# Side-chain changes in a nanobody against a Streptomyces immunity protein

The target is an Immunity protein 35 domain-containing protein from Streptomyces, possibly a single domain of it. The site spans helices, strands and loops, and is largely hydrophobic, with an arginine beside a tryptophan. All structures and binding effects here come from computer prediction, not from laboratory tests.

Target sequence: MIEESRARELAAEFAKGKSSEMELAIAPEPPVRRGNVAYFACQSTEFLRTGNWRDMAIGNGPVAVDLVTGECHMLGAVEAAEMEL

Starting nanobody (VHH): EVQLVESGGGLVKPGGSLRLSCAASGFTFTDYIMAWFRQAPGKEREFVSAIDDDGDSKYADSVKGRFTISRDNAKNSLYLQMNSLRAEDTAVYYCAAFRLGENGFLYNYWGQGTLVTVSS

The predicted pose of the binder on its target:
Amino acid sequence: MIEESRARELAAEFAKGKSSEMELAIAPEPPVRRGNVAYFACQSTEFLRTGNWRDMAIGNGPVAVDLVTGECHMLGAVEAAEMEL
Amino acid sequence: EVQLVESGGGLVKPGGSLRLSCAASGFTFTDYIMAWFRQAPGKEREFVSAIDDDGDSKYADSVKGRFTISRDNAKNSLYLQMNSLRAEDTAVYYCAAFRLGENGFLYNYWGQGTLVTVSS
Repeated sequence: MIEESRARELAAEFAKGKSSEMELAIAPEPPVRRGNVAYFACQSTEFLRTGNWRDMAIGNGPVAVDLVTGECHMLGAVEAAEMEL
Repeated sequence: EVQLVESGGGLVKPGGSLRLSCAASGFTFTDYIMAWFRQAPGKEREFVSAIDDDGDSKYADSVKGRFTISRDNAKNSLYLQMNSLRAEDTAVYYCAAFRLGENGFLYNYWGQGTLVTVSS
């Protein structure tokens, strides 16, 4: 299984490619794990720097990393809520 | 069950005004930053305005000075007053609610949208 530190790097790389309006990064909080999947909080780099809600990226969800394959995808808010993350 | 229900959309001539409303239920309204987004045909959904529980607000540059966001926490309602409407304001307008969790996850909910058409 892929180690958390490597999974975080994969998530960060994936997040960089996802938004044209804002630069996205992986938040420092520990991931939530469900089985073989790690869920990383994702937010704008500006919000991570400032803490000001006005800088938040809205409309994206966590980045999911499959710890077996390394495949990434981004969840929507409804999907995340249904998984009780 | 979380619900956000927009209303007030319609057809209006350039220079006209409309007032959008969003009725919220199923969550503690004051825990959420409330927002309006819009999506024109063939374009990505874009930010319009947001307002926190204290009434502090933010606007996209394209609407600043013309649109006013407000909320009524007693009625669990969000509003958008749109003045000096232009053809480029034509879009489906979405109500949104978002809250940052302690785990860093952004929880957000979306309404179904209300259509605003600005046309001669």

Numbering is sequential along each chain, not by an antibody scheme. Residues belong to the binder unless marked as the target's. Each step is compared with the template, meaning the best design so far.

## Step 1: L106W

L106 in CDR3 rests against target M56. Our model suggests that L106W hinders recognition, so leucine stays. Tryptophan reaches the same methionine, apparently adding bulk without finding another partner.

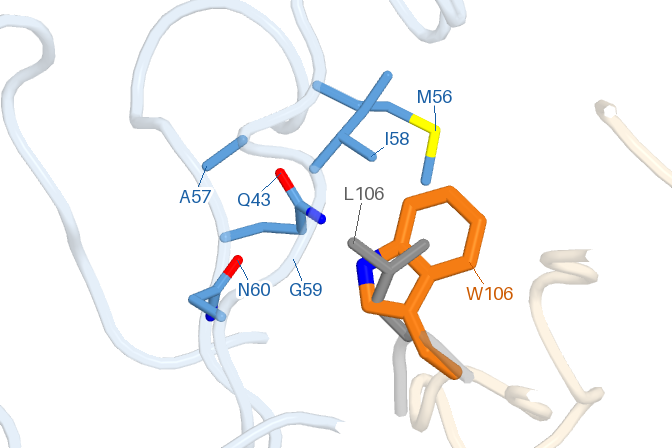
L106W near target M56 and I58, with the old side chain gray, the new one orange and target residues blue. In every panel, a dashed line is a polar contact in that particular model; the description keeps to bonds found in a majority of the models.

## Step 2: I33L and D52I

I33 in CDR1 and D52 in CDR2 both touch target W53, and D52 also hydrogen-bonds to it. Bearing I33L and D52I, the binder is predicted to bind more strongly, and becomes the template.

Both new residues contact target W53, while D56 takes over the hydrogen bond. Framework F47 gains target I58, and L100 loses target M56. A more hydrophobic surround probably suits the tryptophan ring, though this step cannot separate the two changes.

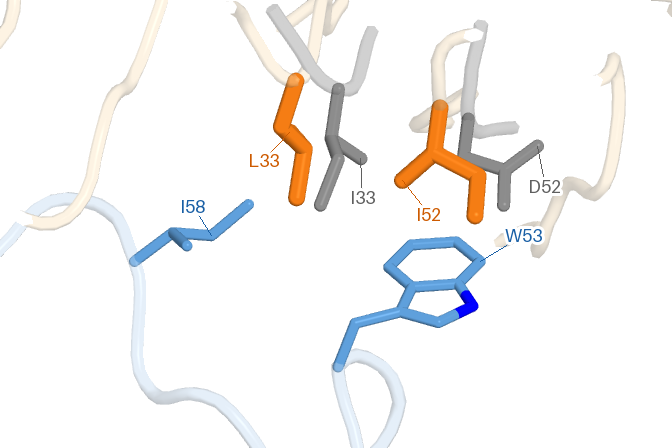
I33L and D52I with target W53 and I58.

## Step 3: I52Y

I52 lies against target W53. With I52Y, predicted binding goes down sharply. Tyrosine adds packing and a backbone hydrogen bond at target R54, but A50's contact and D56's hydrogen bond with target W53 disappear. The large ring may unsettle its neighbours.

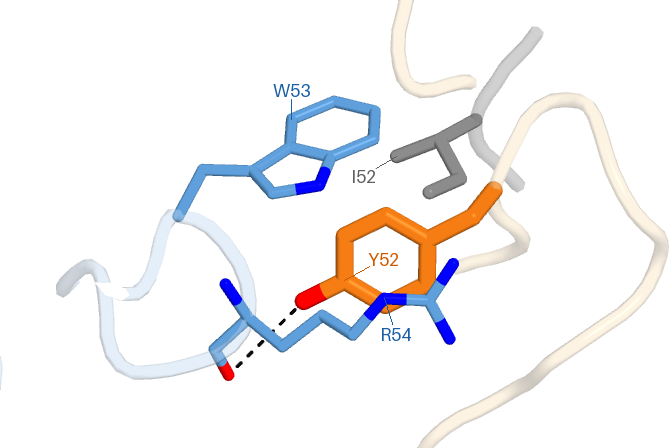
I52Y beside target W53 and R54.

## Step 4: R99K and Y107R

In CDR3, R99 has no steady contact, while Y107 touches target L85 and hydrogen-bonds to its backbone. The double mutant shows enhanced binding in the model, and both changes carry forward.

Neither new residue holds a steady contact, and A50, L106 and N108 lose theirs. The contacts do not explain this gain.

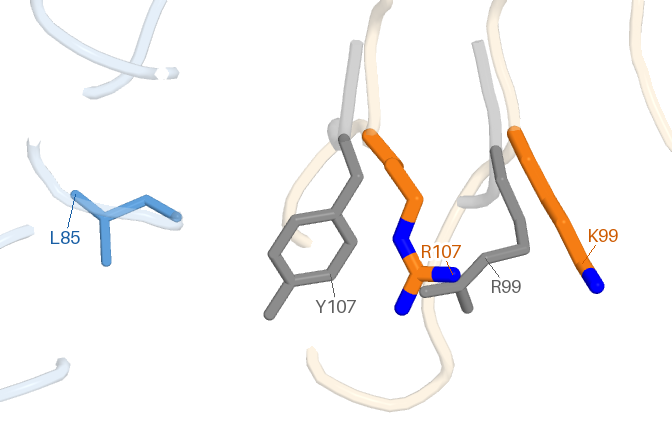
R99K and Y107R with target L85.

## Step 5: D56V

D56 in CDR2 touches and hydrogen-bonds to target W53, and forms a salt bridge with target R54. Our model suggests that D56V weakens recognition. Valine still touches the tryptophan but can make neither polar interaction, which likely accounts for the loss.

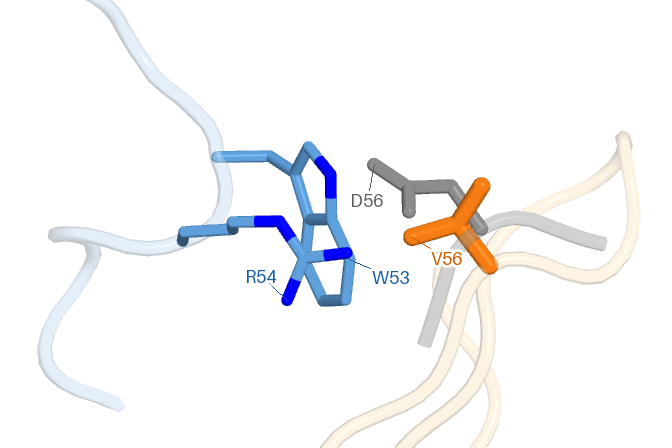
D56V beside target W53 and R54.

## Step 6: F98P

F98 in CDR3 sits against target I58. Bearing F98P, the binder is expected to bind far less strongly. Proline only grazes the isoleucine, so hydrophobic cover is probably lost, and its constrained backbone may also distort the loop.

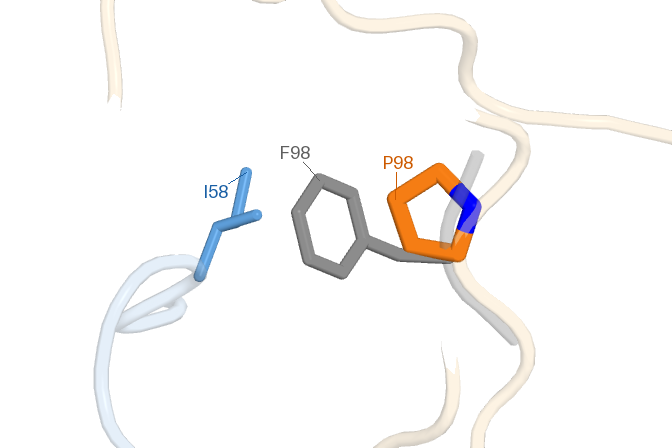
F98P next to target I58.

## Step 7: I52D

I52 contacts target W53, and I52D restores the starting residue. Computed binding goes down. Aspartate regains its hydrogen bond to the tryptophan, but D56 loses both its bond and its packing there. This isolates position 52 and suggests that a hydrophobic contact serves better than a second, competing acid.

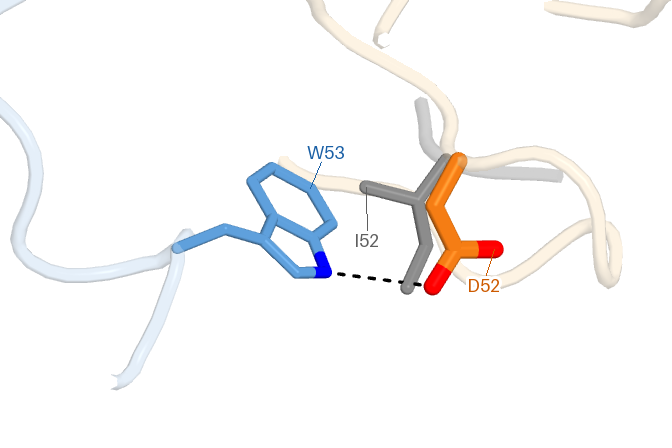
I52D next to target W53.

## Step 8: S57D and F105L

S57 in CDR2 makes a backbone hydrogen bond to target R54, and F105 in CDR3 nestles among target V32, Y39, F40, A41, P62 and L85. For this mutant, predicted binding is diminished.

D57 keeps the backbone bond, but L105 no longer reaches target Y39 or F40. An underfilled patch is a plausible cause, although the added charge could contribute.

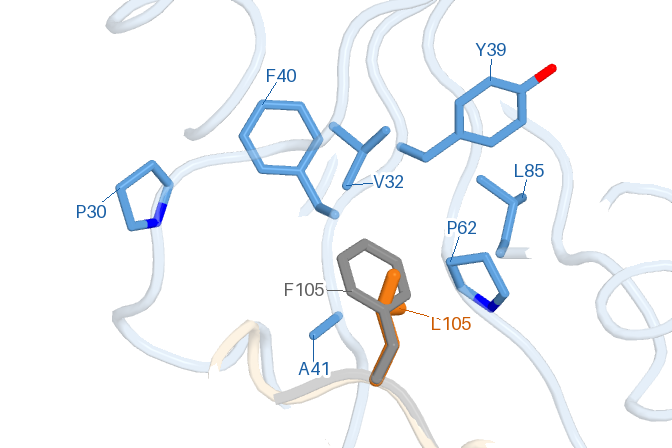
F105L among target V32, Y39, F40, A41, P62 and L85.

## Step 9: F98W and G104E

F98 contacts target I58, while G104 in CDR3 just brushes target E29 and A41. Our model suggests that the pair greatly hinders recognition.

The binder shifts its pose: W98 adds target M56, but L100 loses target F47 and F105 loses target V32. E104 remains near the like-charged target E29. Extra bulk, repulsion or the loss of glycine's flexibility could each be responsible.

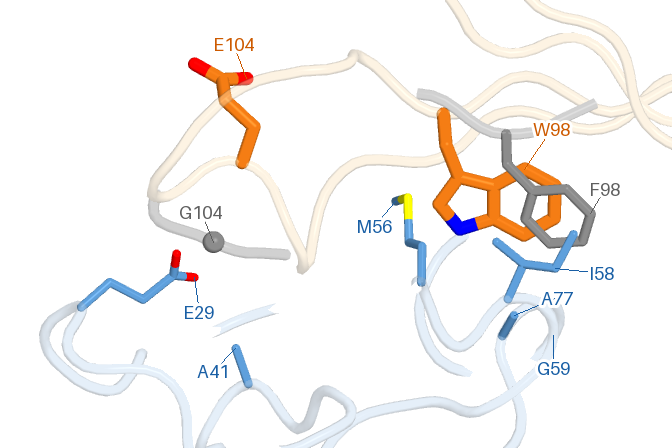
F98W and G104E with target E29, A41, M56 and I58.

## Step 10: A50M and N103Y

A50 in CDR2 lightly touches target W53 and I58, as N103 in CDR3 does target E29 and A41. Bearing both substitutions, the binder is predicted to bind much less strongly.

M50 engages both its target neighbours and Y103 reaches target A27, but the pose moves, and D56's hydrogen bond and F105's contact with target V32 are lost. The larger residues may not fit the original arrangement.

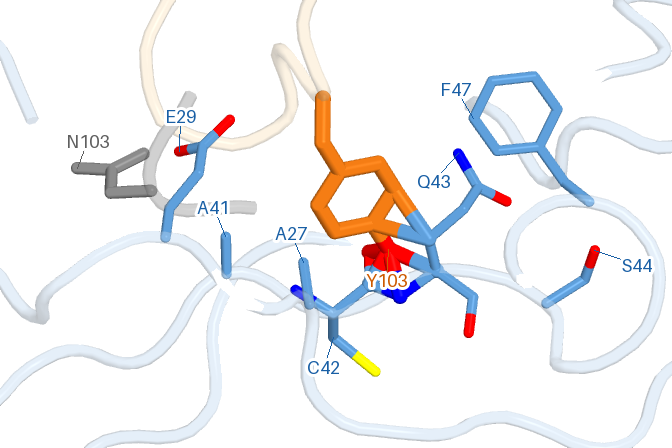
N103Y near target A27, E29 and A41, with the old binder laid onto the new pose.

## Step 11: I52F and F105M

I52 touches target W53, and F105 fills the patch around target Y39 and F40. With I52F and F105M, modelled binding falls steeply.

Methionine keeps the same partners. F52 adds target R54, while D56 loses target W53 and S57 loses its backbone bond. The resemblance to I52Y suggests aromatic crowding in CDR2, though F105M may share the blame.

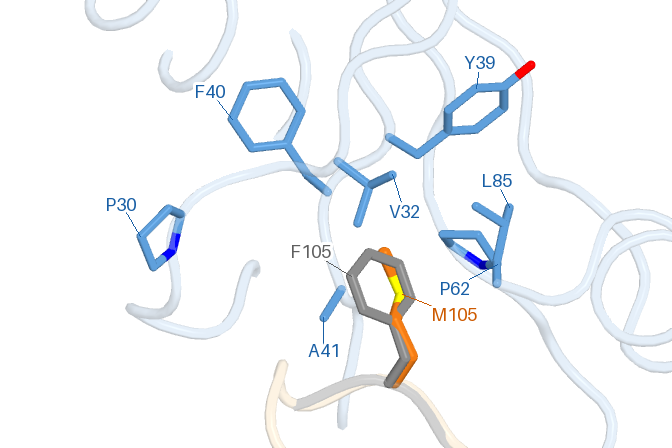
F105M among target V32, Y39, F40, P62 and L85.

## Step 12: K58L

K58 in CDR2 lies along target W53 and R54 and hydrogen-bonds to the latter's backbone. In mutant K58L, predicted binding is roughly preserved, and the template keeps lysine. Leucine retains the packing without the bond, so the hydrocarbon portion seems to matter most.

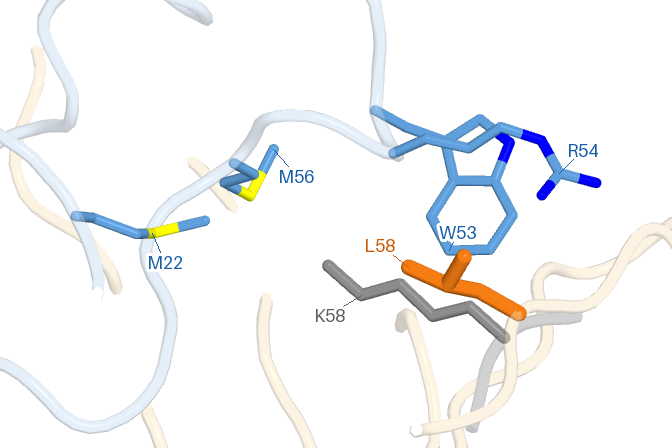
K58L with target M22, W53, R54 and M56.

## Step 13: N108R

N108 in CDR3 only skims target A77. Our model suggests that N108R enhances recognition, and it joins the template.

Arginine lies along the target's helical A77, A80 and A81 and hydrogen-bonds to the backbone of target N60. Framework W110 also gains target V78. Length probably helps, providing a stem to cover the alanines and a polar tip that reaches the backbone.

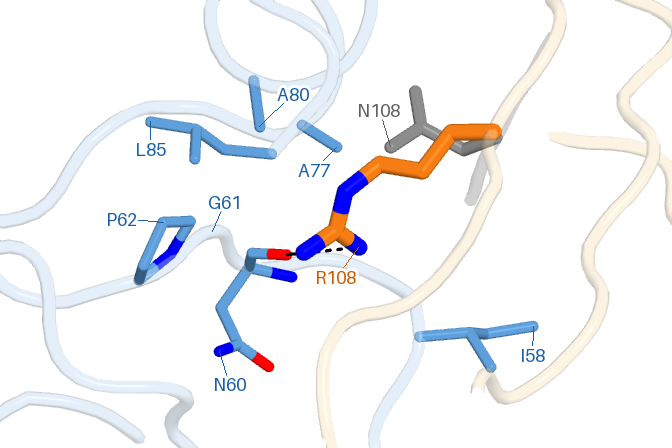
N108R with target N60, A77 and A80.

## Step 14: F98I and L106G

F98 and L106 both contact target I58 in this template. Bearing F98I and L106G, the binder is expected to bind far more weakly.

I98 keeps that contact, but G106 merely grazes target L85. L100 loses target F47, and R108 loses target A80 and A81. Smaller residues and a more flexible backbone may loosen CDR3 as a whole.

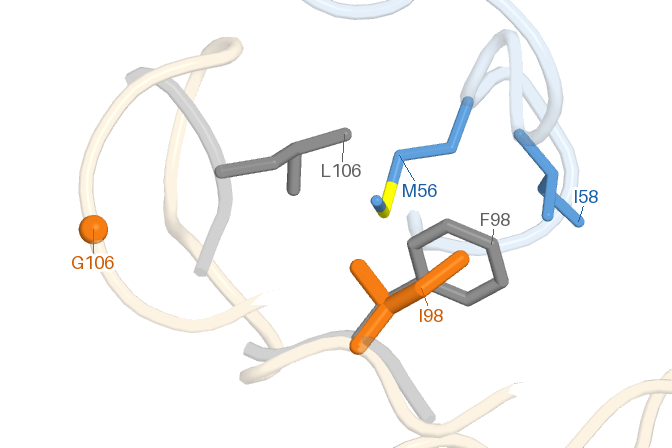
F98I and L106G near target M56 and I58, with the old binder laid onto the new pose.

## Step 15: A50M and I52L

A50 and I52 both touch target W53. With A50M and I52L, computed binding stays about level, so the template is unchanged.

M50 meets target R54 and I58, and L52 meets target W53 and R54. The tryptophan loses D56 and K58 but gains K99 and L100, so the exchanges may cancel out.

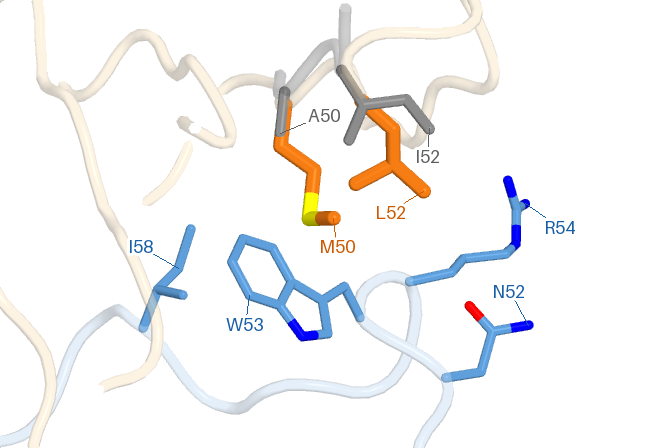
A50M and I52L with target W53, R54 and I58.

## Step 16: D56F

D56 links target W53 and R54 through its hydrogen bond and salt bridge. In mutant D56F, predicted binding is greatly diminished.

Phenylalanine leans on target R54 but makes neither polar link, and S57's backbone bond goes too. A new salt bridge from D54 to that arginine apparently cannot compensate. As with valine, losing the carboxylate looks costly.

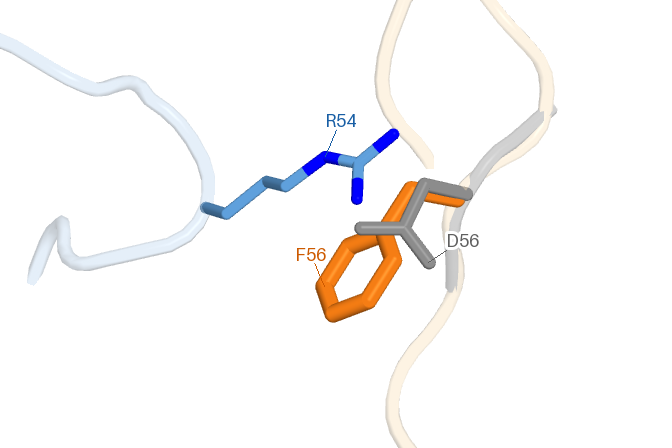
D56F beside target R54, with the old binder laid onto the new pose.

## Step 17: S57D and L100D

S57 has its backbone bond to target R54, and L100 in CDR3 rests on target F47 and M56. Our model suggests that these changes severely hinder recognition.

D57 keeps the bond, but D100 hardly reaches either hydrophobic partner, and D56 and K58 lose target W53. A short, charged residue probably suits that greasy surface poorly, but S57D is never tested alone and may contribute.

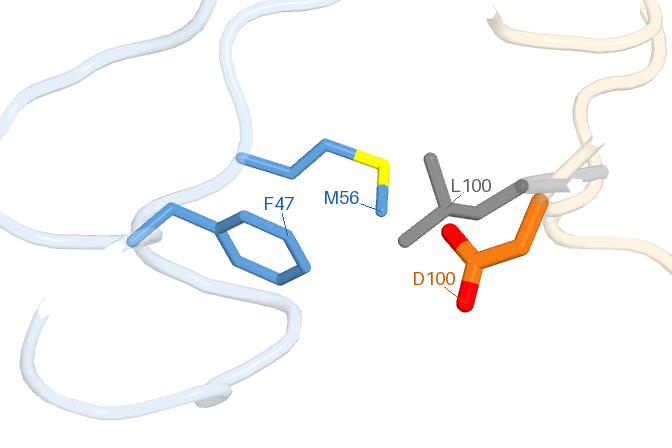
L100D beside target F47 and M56.

## Step 18: A50L

A50 sits against target W53. With A50L, predicted binding goes down. Leucine adds target I58, but the tryptophan loses L33's contact and D56's hydrogen bond. Since methionine is tolerated alongside I52L, the trouble may be shape and fit with neighbours more than size alone.

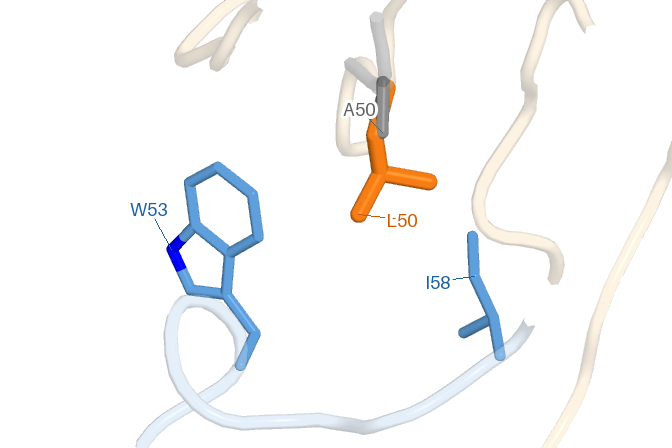
A50L with target W53 and I58.

## The resulting design

The best design is the template from step 13, carrying I33L, D52I, R99K, Y107R and N108R. It is predicted to bind far better than the start, and its interface is modelled with confidence.

Final sequence: EVQLVESGGGLVKPGGSLRLSCAASGFTFTDYLMAWFRQAPGKEREFVSAIIDDGDSKYADSVKGRFTISRDNAKNSLYLQMNSLRAEDTAVYYCAAFKLGENGFLRRYWGQGTLVTVSS

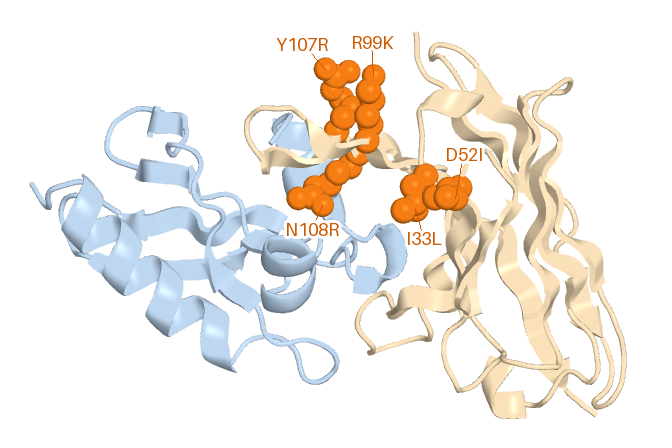
The whole final complex, with the target pale blue, the binder pale orange and side chains that differ from the start as orange spheres.

## What this target wants from a binder

Around target W53 and R54, the predictions favor an aliphatic residue at binder position 52 and aspartate at 56, with L33 and A50 alongside the tryptophan. Position 58 accepts lysine or leucine.

In CDR3 they favor F98 and L106 at target I58, which framework F37 and F47 also cover, and a long arginine at 108 reaching the target's helical alanines and N60 backbone. L100 on target F47 and M56, and F105 in the patch around target Y39, also look worth keeping, though that evidence comes from paired changes.

The predictions argue against aromatics at 52, hydrophobic replacements at 56, proline at 98, leucine at 50 and tryptophan at 106. Extra bulk often adds one contact while disturbing others, so judge each change by what its neighbours keep as well.